Mutating a minibinder against 2-phospho-L-lactate guanylyltransferase

The target is bacterial 2-phospho-L-lactate guanylyltransferase, possibly just one domain of it.

Target sequence: MQATSFTYDPGTRSGSVLLDDGTPVDFDAPAFDAGGLRLLRPGQRVRIETEGEGASLRITLVTLQTL

Starting binder, the first reference: GKWIVQVIFRDKNGKYRLERFEANTEREAIRIAKRRARELKKQGAKEIMAFVMSEKAFYGYEPDYYYGWYYDENGKFREIQ

Structure prediction before any mutation:
């Protein structure tokens, strides 16, 4: 699933993405660490893996699409 | 190749919005990004950011966008580093 990076805090290694419809979804440090990135800048295109749907949707991995 | 502009902003209701535009040249994409950001600022949108990337970057064949801009807290238009 593709998304756009929105926020990232290097101190917590957590942040958020925007889905293509603009819906924000948060990610935590385990999801970020699973993607193997050192940092994330706002506006970068990312690949995300998710579990659940609607209000229960959570991100389990965030990484750059080429990785 | 084609170029993609993405513009992110917070509307007056606090909802985040994402708009997408296509351009045939890098220069045109930059022009679109700056024009749309200015229009949104004039309309009172908040947290405005604009990005220009190649079509390859948008679909994951390159890792990054080429340009990004935002309005700072003083209303000054700045480039994202």
């Amino acid at each position: 699933m593709q998304a756009t990076s929105f926020t990232y805090d290097p101190g917590t290694r957590s942040g958020s993405v925007l889905l293509d419809d603009g819906t924000p979804v948060d990610f935590d440090a385990p999801a970020f660490d699973a993607g193997g990135l050192r940092l994330l800048r706002p506006g970068q295109r990312v690949r995300i893996e998710t579990e659940g749907e609607g209000a229960s949707l959570r991100i389990t991995l965030v990484t750059l699409q080429t990785l | 190749g084609k170029w993609i502009v993405q513009v992110i902003f917070r509307d007056k209701n606090g909802k985040y919005r994402l708009e997408r535009f296509e351009a045939n040249t890098e220069r045109e994409a930059i022009r679109i990004a700056k024009r749309r950001a200015r229009e949104l600022k004039k309309q009172g949108a908040k947290e405005i950011m604009a990005f220009v990337m190649s079509e390859k970057a948008f679909y994951g064949y390159e890792p990054d966008y080429y340009y990004g801009w935002y309005y700072d807290e003083n209303g000054k238009f700045r480039e994202i580093q």

All structures and binding effects here are model predictions, and experiments might show something different.

Problem: How does A57K, in the binder's second helix, fare?

Solution: It scores below the reference and is dropped. Alanine grazes target R45 and Q65, while lysine only brushes R45, and binder F58 loses its backbone hydrogen bond to target Q65. A positive charge beside the arginine may be unwelcome.

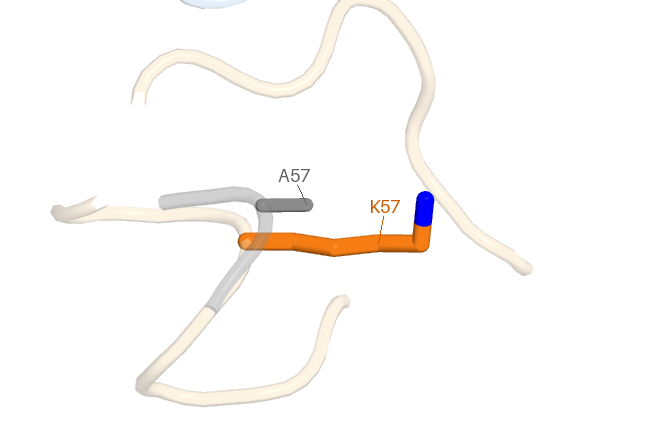
A57K, with no target residue near enough to draw; close-ups show old side chains in gray, new ones in orange and target residues in blue. These views use one predicted model apiece and draw its polar contacts as dashes; the text goes by what most predictions agree on, which may be fewer bonds.

Problem: What does L18P do in the binder's second strand?

Solution: This mutant scores above the reference and replaces it. Leucine rests against target L18, whereas proline meets target D21 and G22. Binder Y16 now covers target L18, and binder R20 gains a hydrogen bond to the backbone of target D20, so the benefit may come through neighbors.

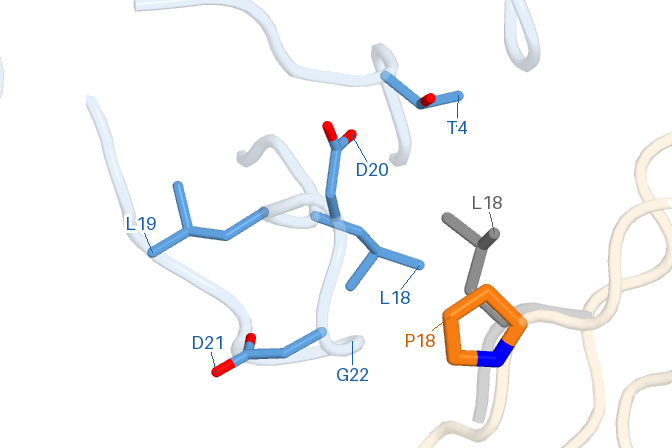
L18P beside target L18, D21 and G22.

Problem: What about P18L with Y59N in the second helix and D64N in the following loop?

Solution: The combination scores below the reference, so proline stays. Leucine returns to target L18, and the contacts just gained by binder Y16 and R20 disappear. Binder N64 hydrogen-bonds to the backbone of target R45, while position 59 remains peripheral. Undoing the previous gain could explain the drop, but no mutation is isolated.

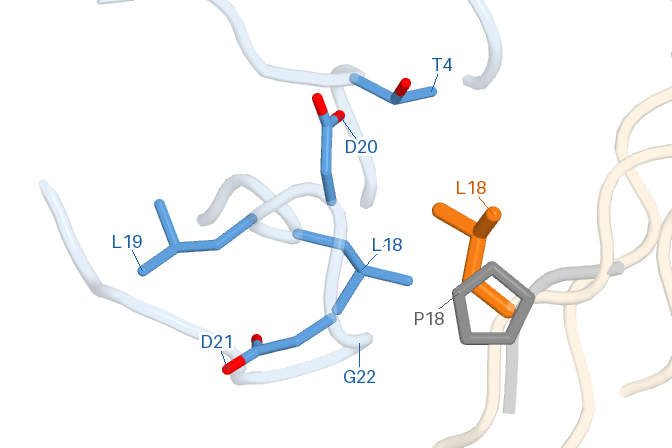
P18L near target L18, D20 and D21.

Problem: What happens when P18L is paired with R20F on the same strand?

Solution: The pair scores above the reference and is carried forward. Leucine regains target L18, and phenylalanine lies against target D20, giving up arginine's salt bridge. This mutant differs from the start only by R20F, which therefore earns the credit for the gain over it. Removing a positive charge near target R45 plausibly outweighs the lost bridge.

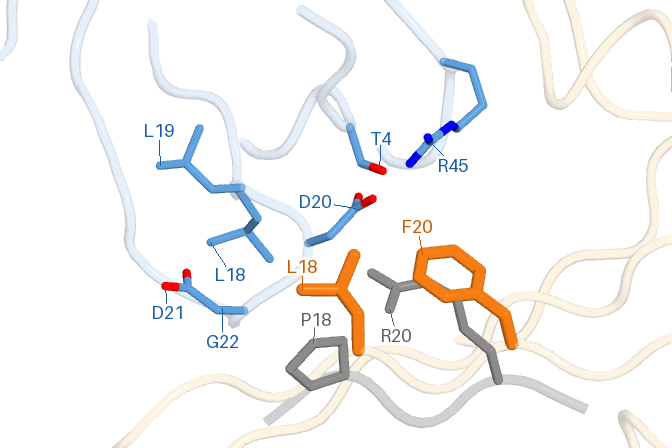
P18L and R20F with target L18, D20 and R45.

Problem: How does Y59N fare with F77L in the fifth strand?

Solution: The mutant scores level with the reference, which stands. Binder residue 59 bonds to target Q2 through its backbone with either side chain, and residue 77 makes no lasting contact.

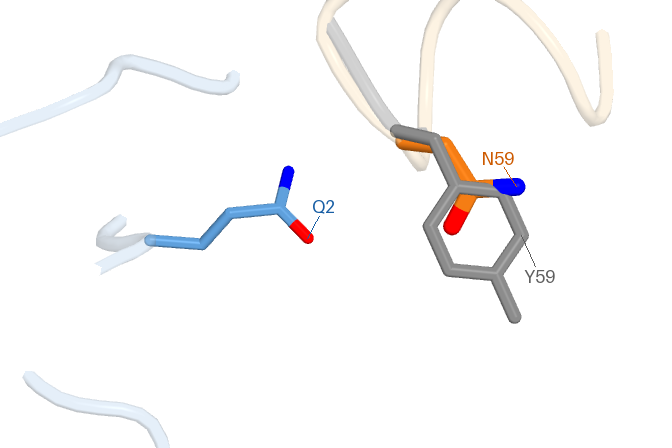
Y59N beside target Q2.

Problem: What follows from I8K in the first strand together with D64S?

Solution: They score far below the reference. Binder I8 touches target L18, and D64 forms a salt bridge with target R41. Placing a charge by a hydrophobic patch or removing that bridge could each hurt, but the mutant cannot be placed reliably, so its contacts are unknown.

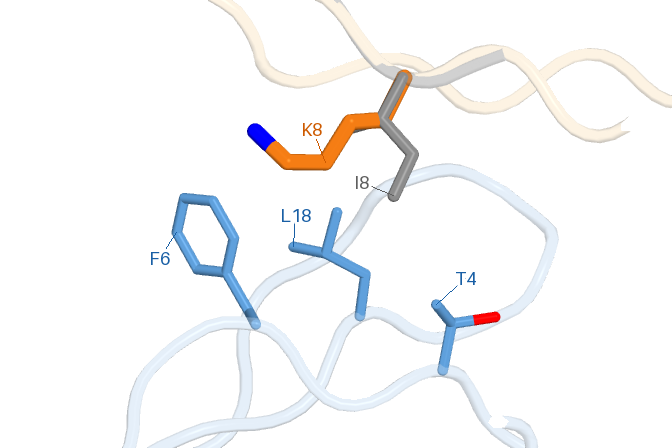
I8K with target T4, F6 and L18.

Problem: What does F51R in the third strand do alongside D64Y?

Solution: This mutant scores far below the reference. Phenylalanine covers target P42 and G43, while arginine keeps only G43. Tyrosine makes new contacts along target R41 to Q44 but cannot form the salt bridge. The binder shifts, and its L18 and F20 lose their partners, so local gains may come at the cost of overall fit.

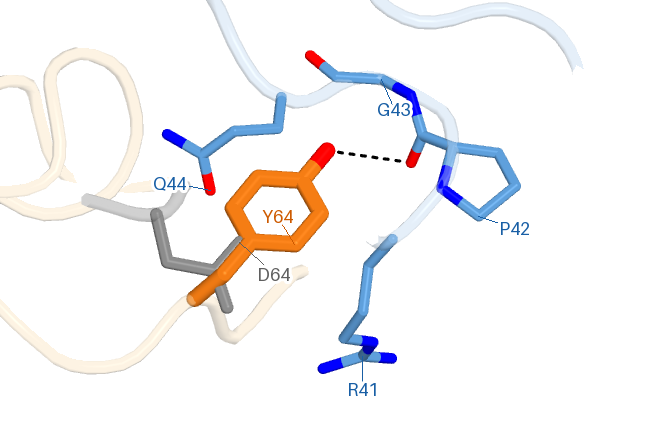
D64Y with target R41, P42, G43 and Q44.

Problem: What about F20K with M49V in the third strand?

Solution: The pair scores far below the reference. Binder F20 leans on target D20 and M49 on target F6, yet neither replacement holds a contact, and the binder moves. Valine may be too short, and lysine restores a positive charge near target R45.

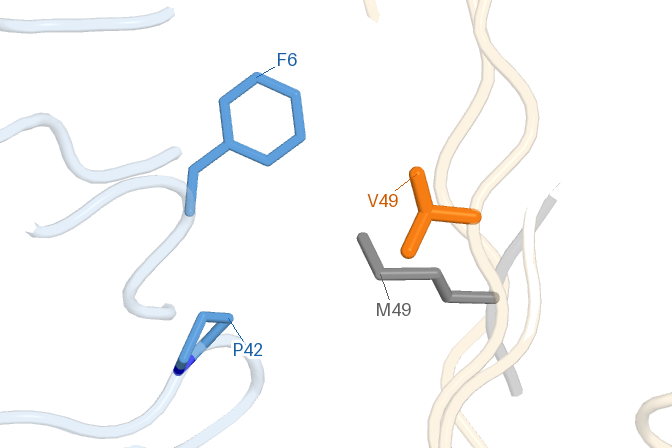
M49V near target F6 and P42.

Problem: What does Y59N do alone?

Solution: It scores about even with the reference and is not kept. The backbone hydrogen bond to target Q2 persists, suggesting that the tyrosine ring contributes little.

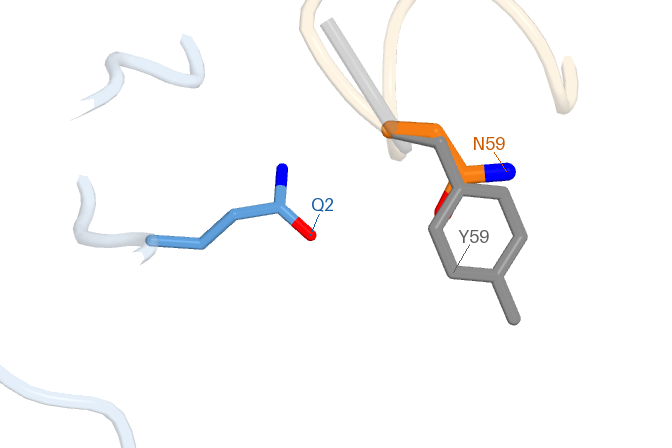
Y59N next to target Q2.

Problem: How do L18I, F20I and the loop mutation Y61F fare together?

Solution: They score below the reference. Binder I18 still reaches target L18, but I20 loses target D20, perhaps lacking phenylalanine's reach. Binder F61 retains target L67 while losing T66 and the backbone pairing with Q65. Any of these changes could contribute.

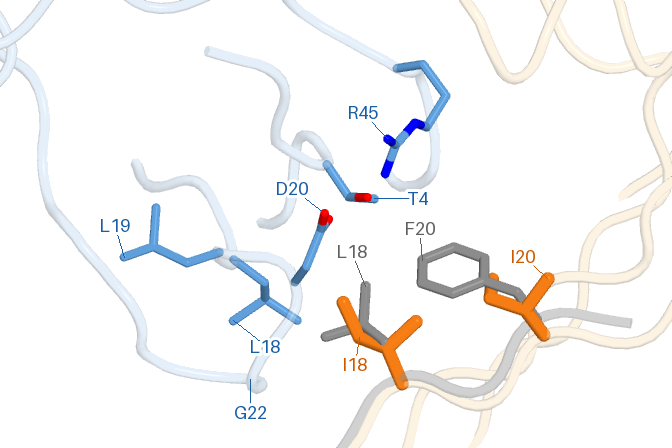
L18I and F20I with target L18, D20 and R45.

Problem: What is the effect of F77L by itself?

Solution: It scores on a par with the reference, which is retained. Neither side chain steadily engages the target, consistent with a position outside the interface.

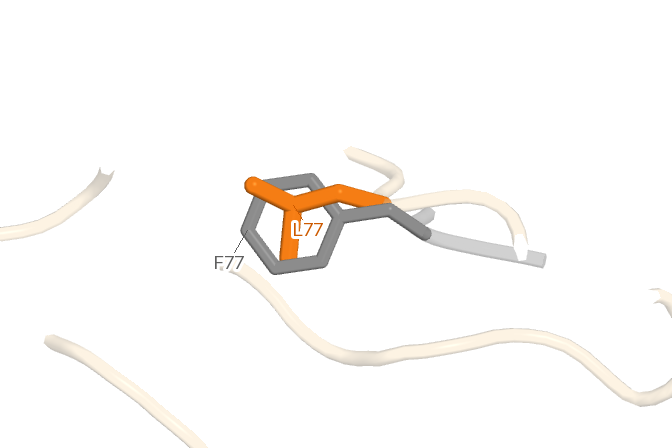
F77L, with no target residue close enough to show.

Problem: What comes of Q6R in the first strand plus F20M?

Solution: The mutant scores far below the reference. Arginine preserves glutamine's hydrogen bonds to target T4 and G43 but brings a like charge near target R45. Methionine lets go of target D20, the binder shifts, and its M53 and F58 lose interactions with target R45. Repulsion and lost packing are both plausible causes.

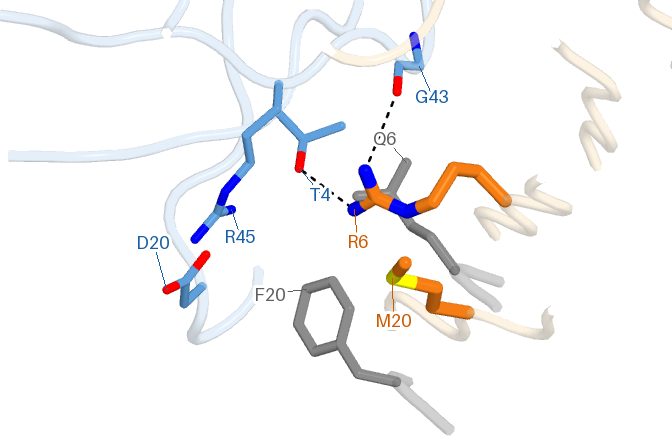
Q6R and F20M among target T4, D20, G43 and R45.

Problem: What happens with F51L and the loop mutation Y65L?

Solution: Together they score far below the reference. Binder L51 keeps target G43 but misses P42. Binder Y65 lies across target R41, G43 and Q44 and hydrogen-bonds to the P42 backbone, none of which leucine sustains. This stretch of the target seems to suit broad aromatic rings, though the two mutations cannot be separated.

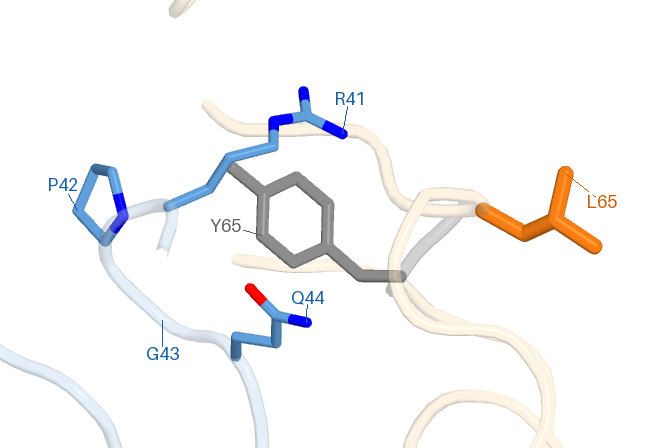
Y65L facing target R41, P42, G43 and Q44.

Problem: How does S54T in the third strand compare?

Solution: It scores about the same as the reference and is left behind. Neither residue has a stable target contact. Binder P63 loses its backbone hydrogen bond to target Q44 at no apparent cost.

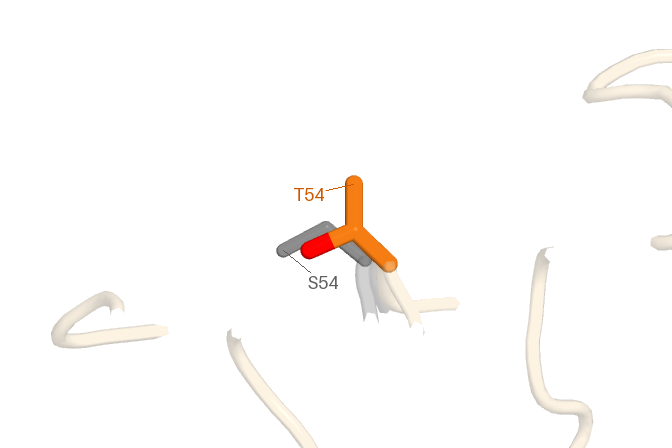
S54T, with no target residue within drawing range.

Problem: What about Y59N with P63Y in the loop and Y70K in the fourth strand?

Solution: This mutant scores above the reference and takes its place. Positions 59 and 63 keep their backbone bonds to target Q2 and Q44, and position 70 still has no steady partner. Elsewhere, binder Y16 gains target G22 and F20 gains target R45, while D64 leaves target Q44. Since Y59N alone is neutral, P63Y, Y70K or the combination probably helps, but the mutated residues' contacts do not explain how.

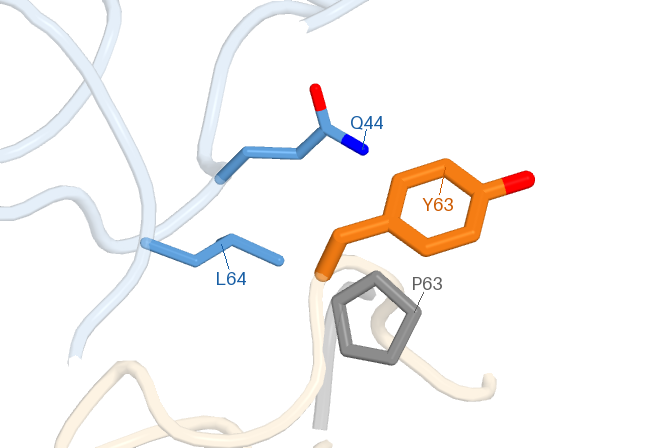
P63Y beside target Q44 and L64.

Problem: What does L18Y do on the binder's second strand?

Solution: It scores far below the reference. Leucine nestles against target T4 and L18, whereas tyrosine leaves target L18, touches D20 and hydrogen-bonds to T4 and R45. Binder F20 loses target D20 and R45, and binder M53 also loses R45. The larger ring appears to displace packing worth more than its new bonds.

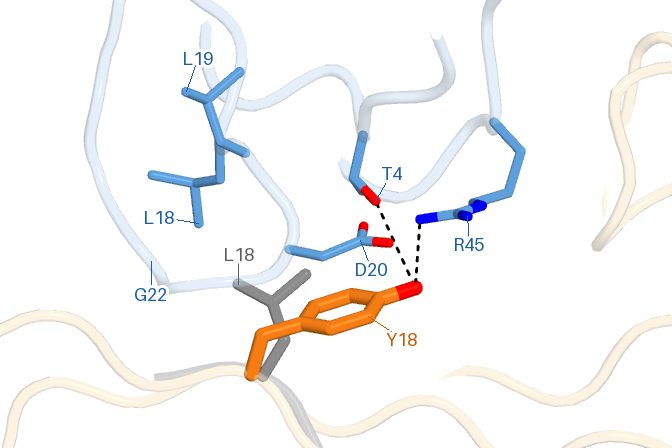
L18Y among target T4, L18, D20 and R45.

Problem: How does F51M fare with A57W and F58Q in the second helix?

Solution: The trio scores far below the reference. Methionine loses target P42. Tryptophan settles against target R45, but glutamine keeps neither F58's packing there nor its backbone bonds to target Q2 and R45. Binder G60 also loses its backbone pairing with target Q65. The added ring apparently cannot compensate.

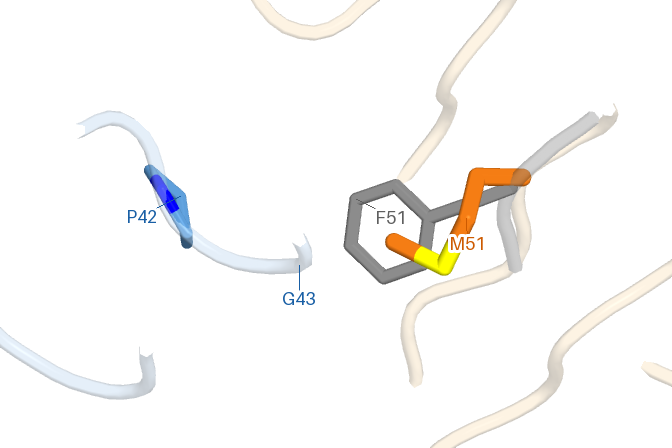
F51M near target P42 and G43.

The best design carries R20F, Y59N, P63Y and Y70K. It scores far above the start, and its interface is predicted with confidence.

Final sequence: GKWIVQVIFRDKNGKYRLEFFEANTEREAIRIAKRRARELKKQGAKEIMAFVMSEKAFNGYEYDYYYGWKYDENGKFREIQ

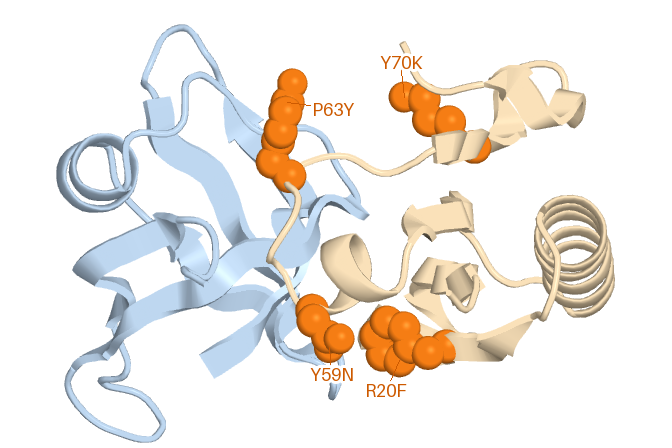
The final complex, with the target pale blue, the binder pale orange and side chains that differ from the start as orange spheres.

The predictions favor uncharged packing around target R45, supplied by binder F20, M53 and F58, with the clearest evidence for phenylalanine over arginine at position 20. Binder Y16, L18 and M49 cover the hydrophobic patch at target F6 and L18. Binder position 18 accommodates leucine, or proline alongside R20, but tyrosine fares badly.

Along target R41 to Q44, the predictions favor aromatic rings at binder positions 51 and 65, an acidic D64 for the salt bridge, and a neutral, polar Q6 linking target G43 and T4, although these preferences rest on combined mutations. Binder residues 58 to 60 and 63 add backbone hydrogen bonds, while positions 54, 59 and 77 tolerate the mutations tried. For predicted binding, avoid positive charges near target R45, smaller replacements for the contacting rings, and new hydrogen bonds that come at the expense of existing packing.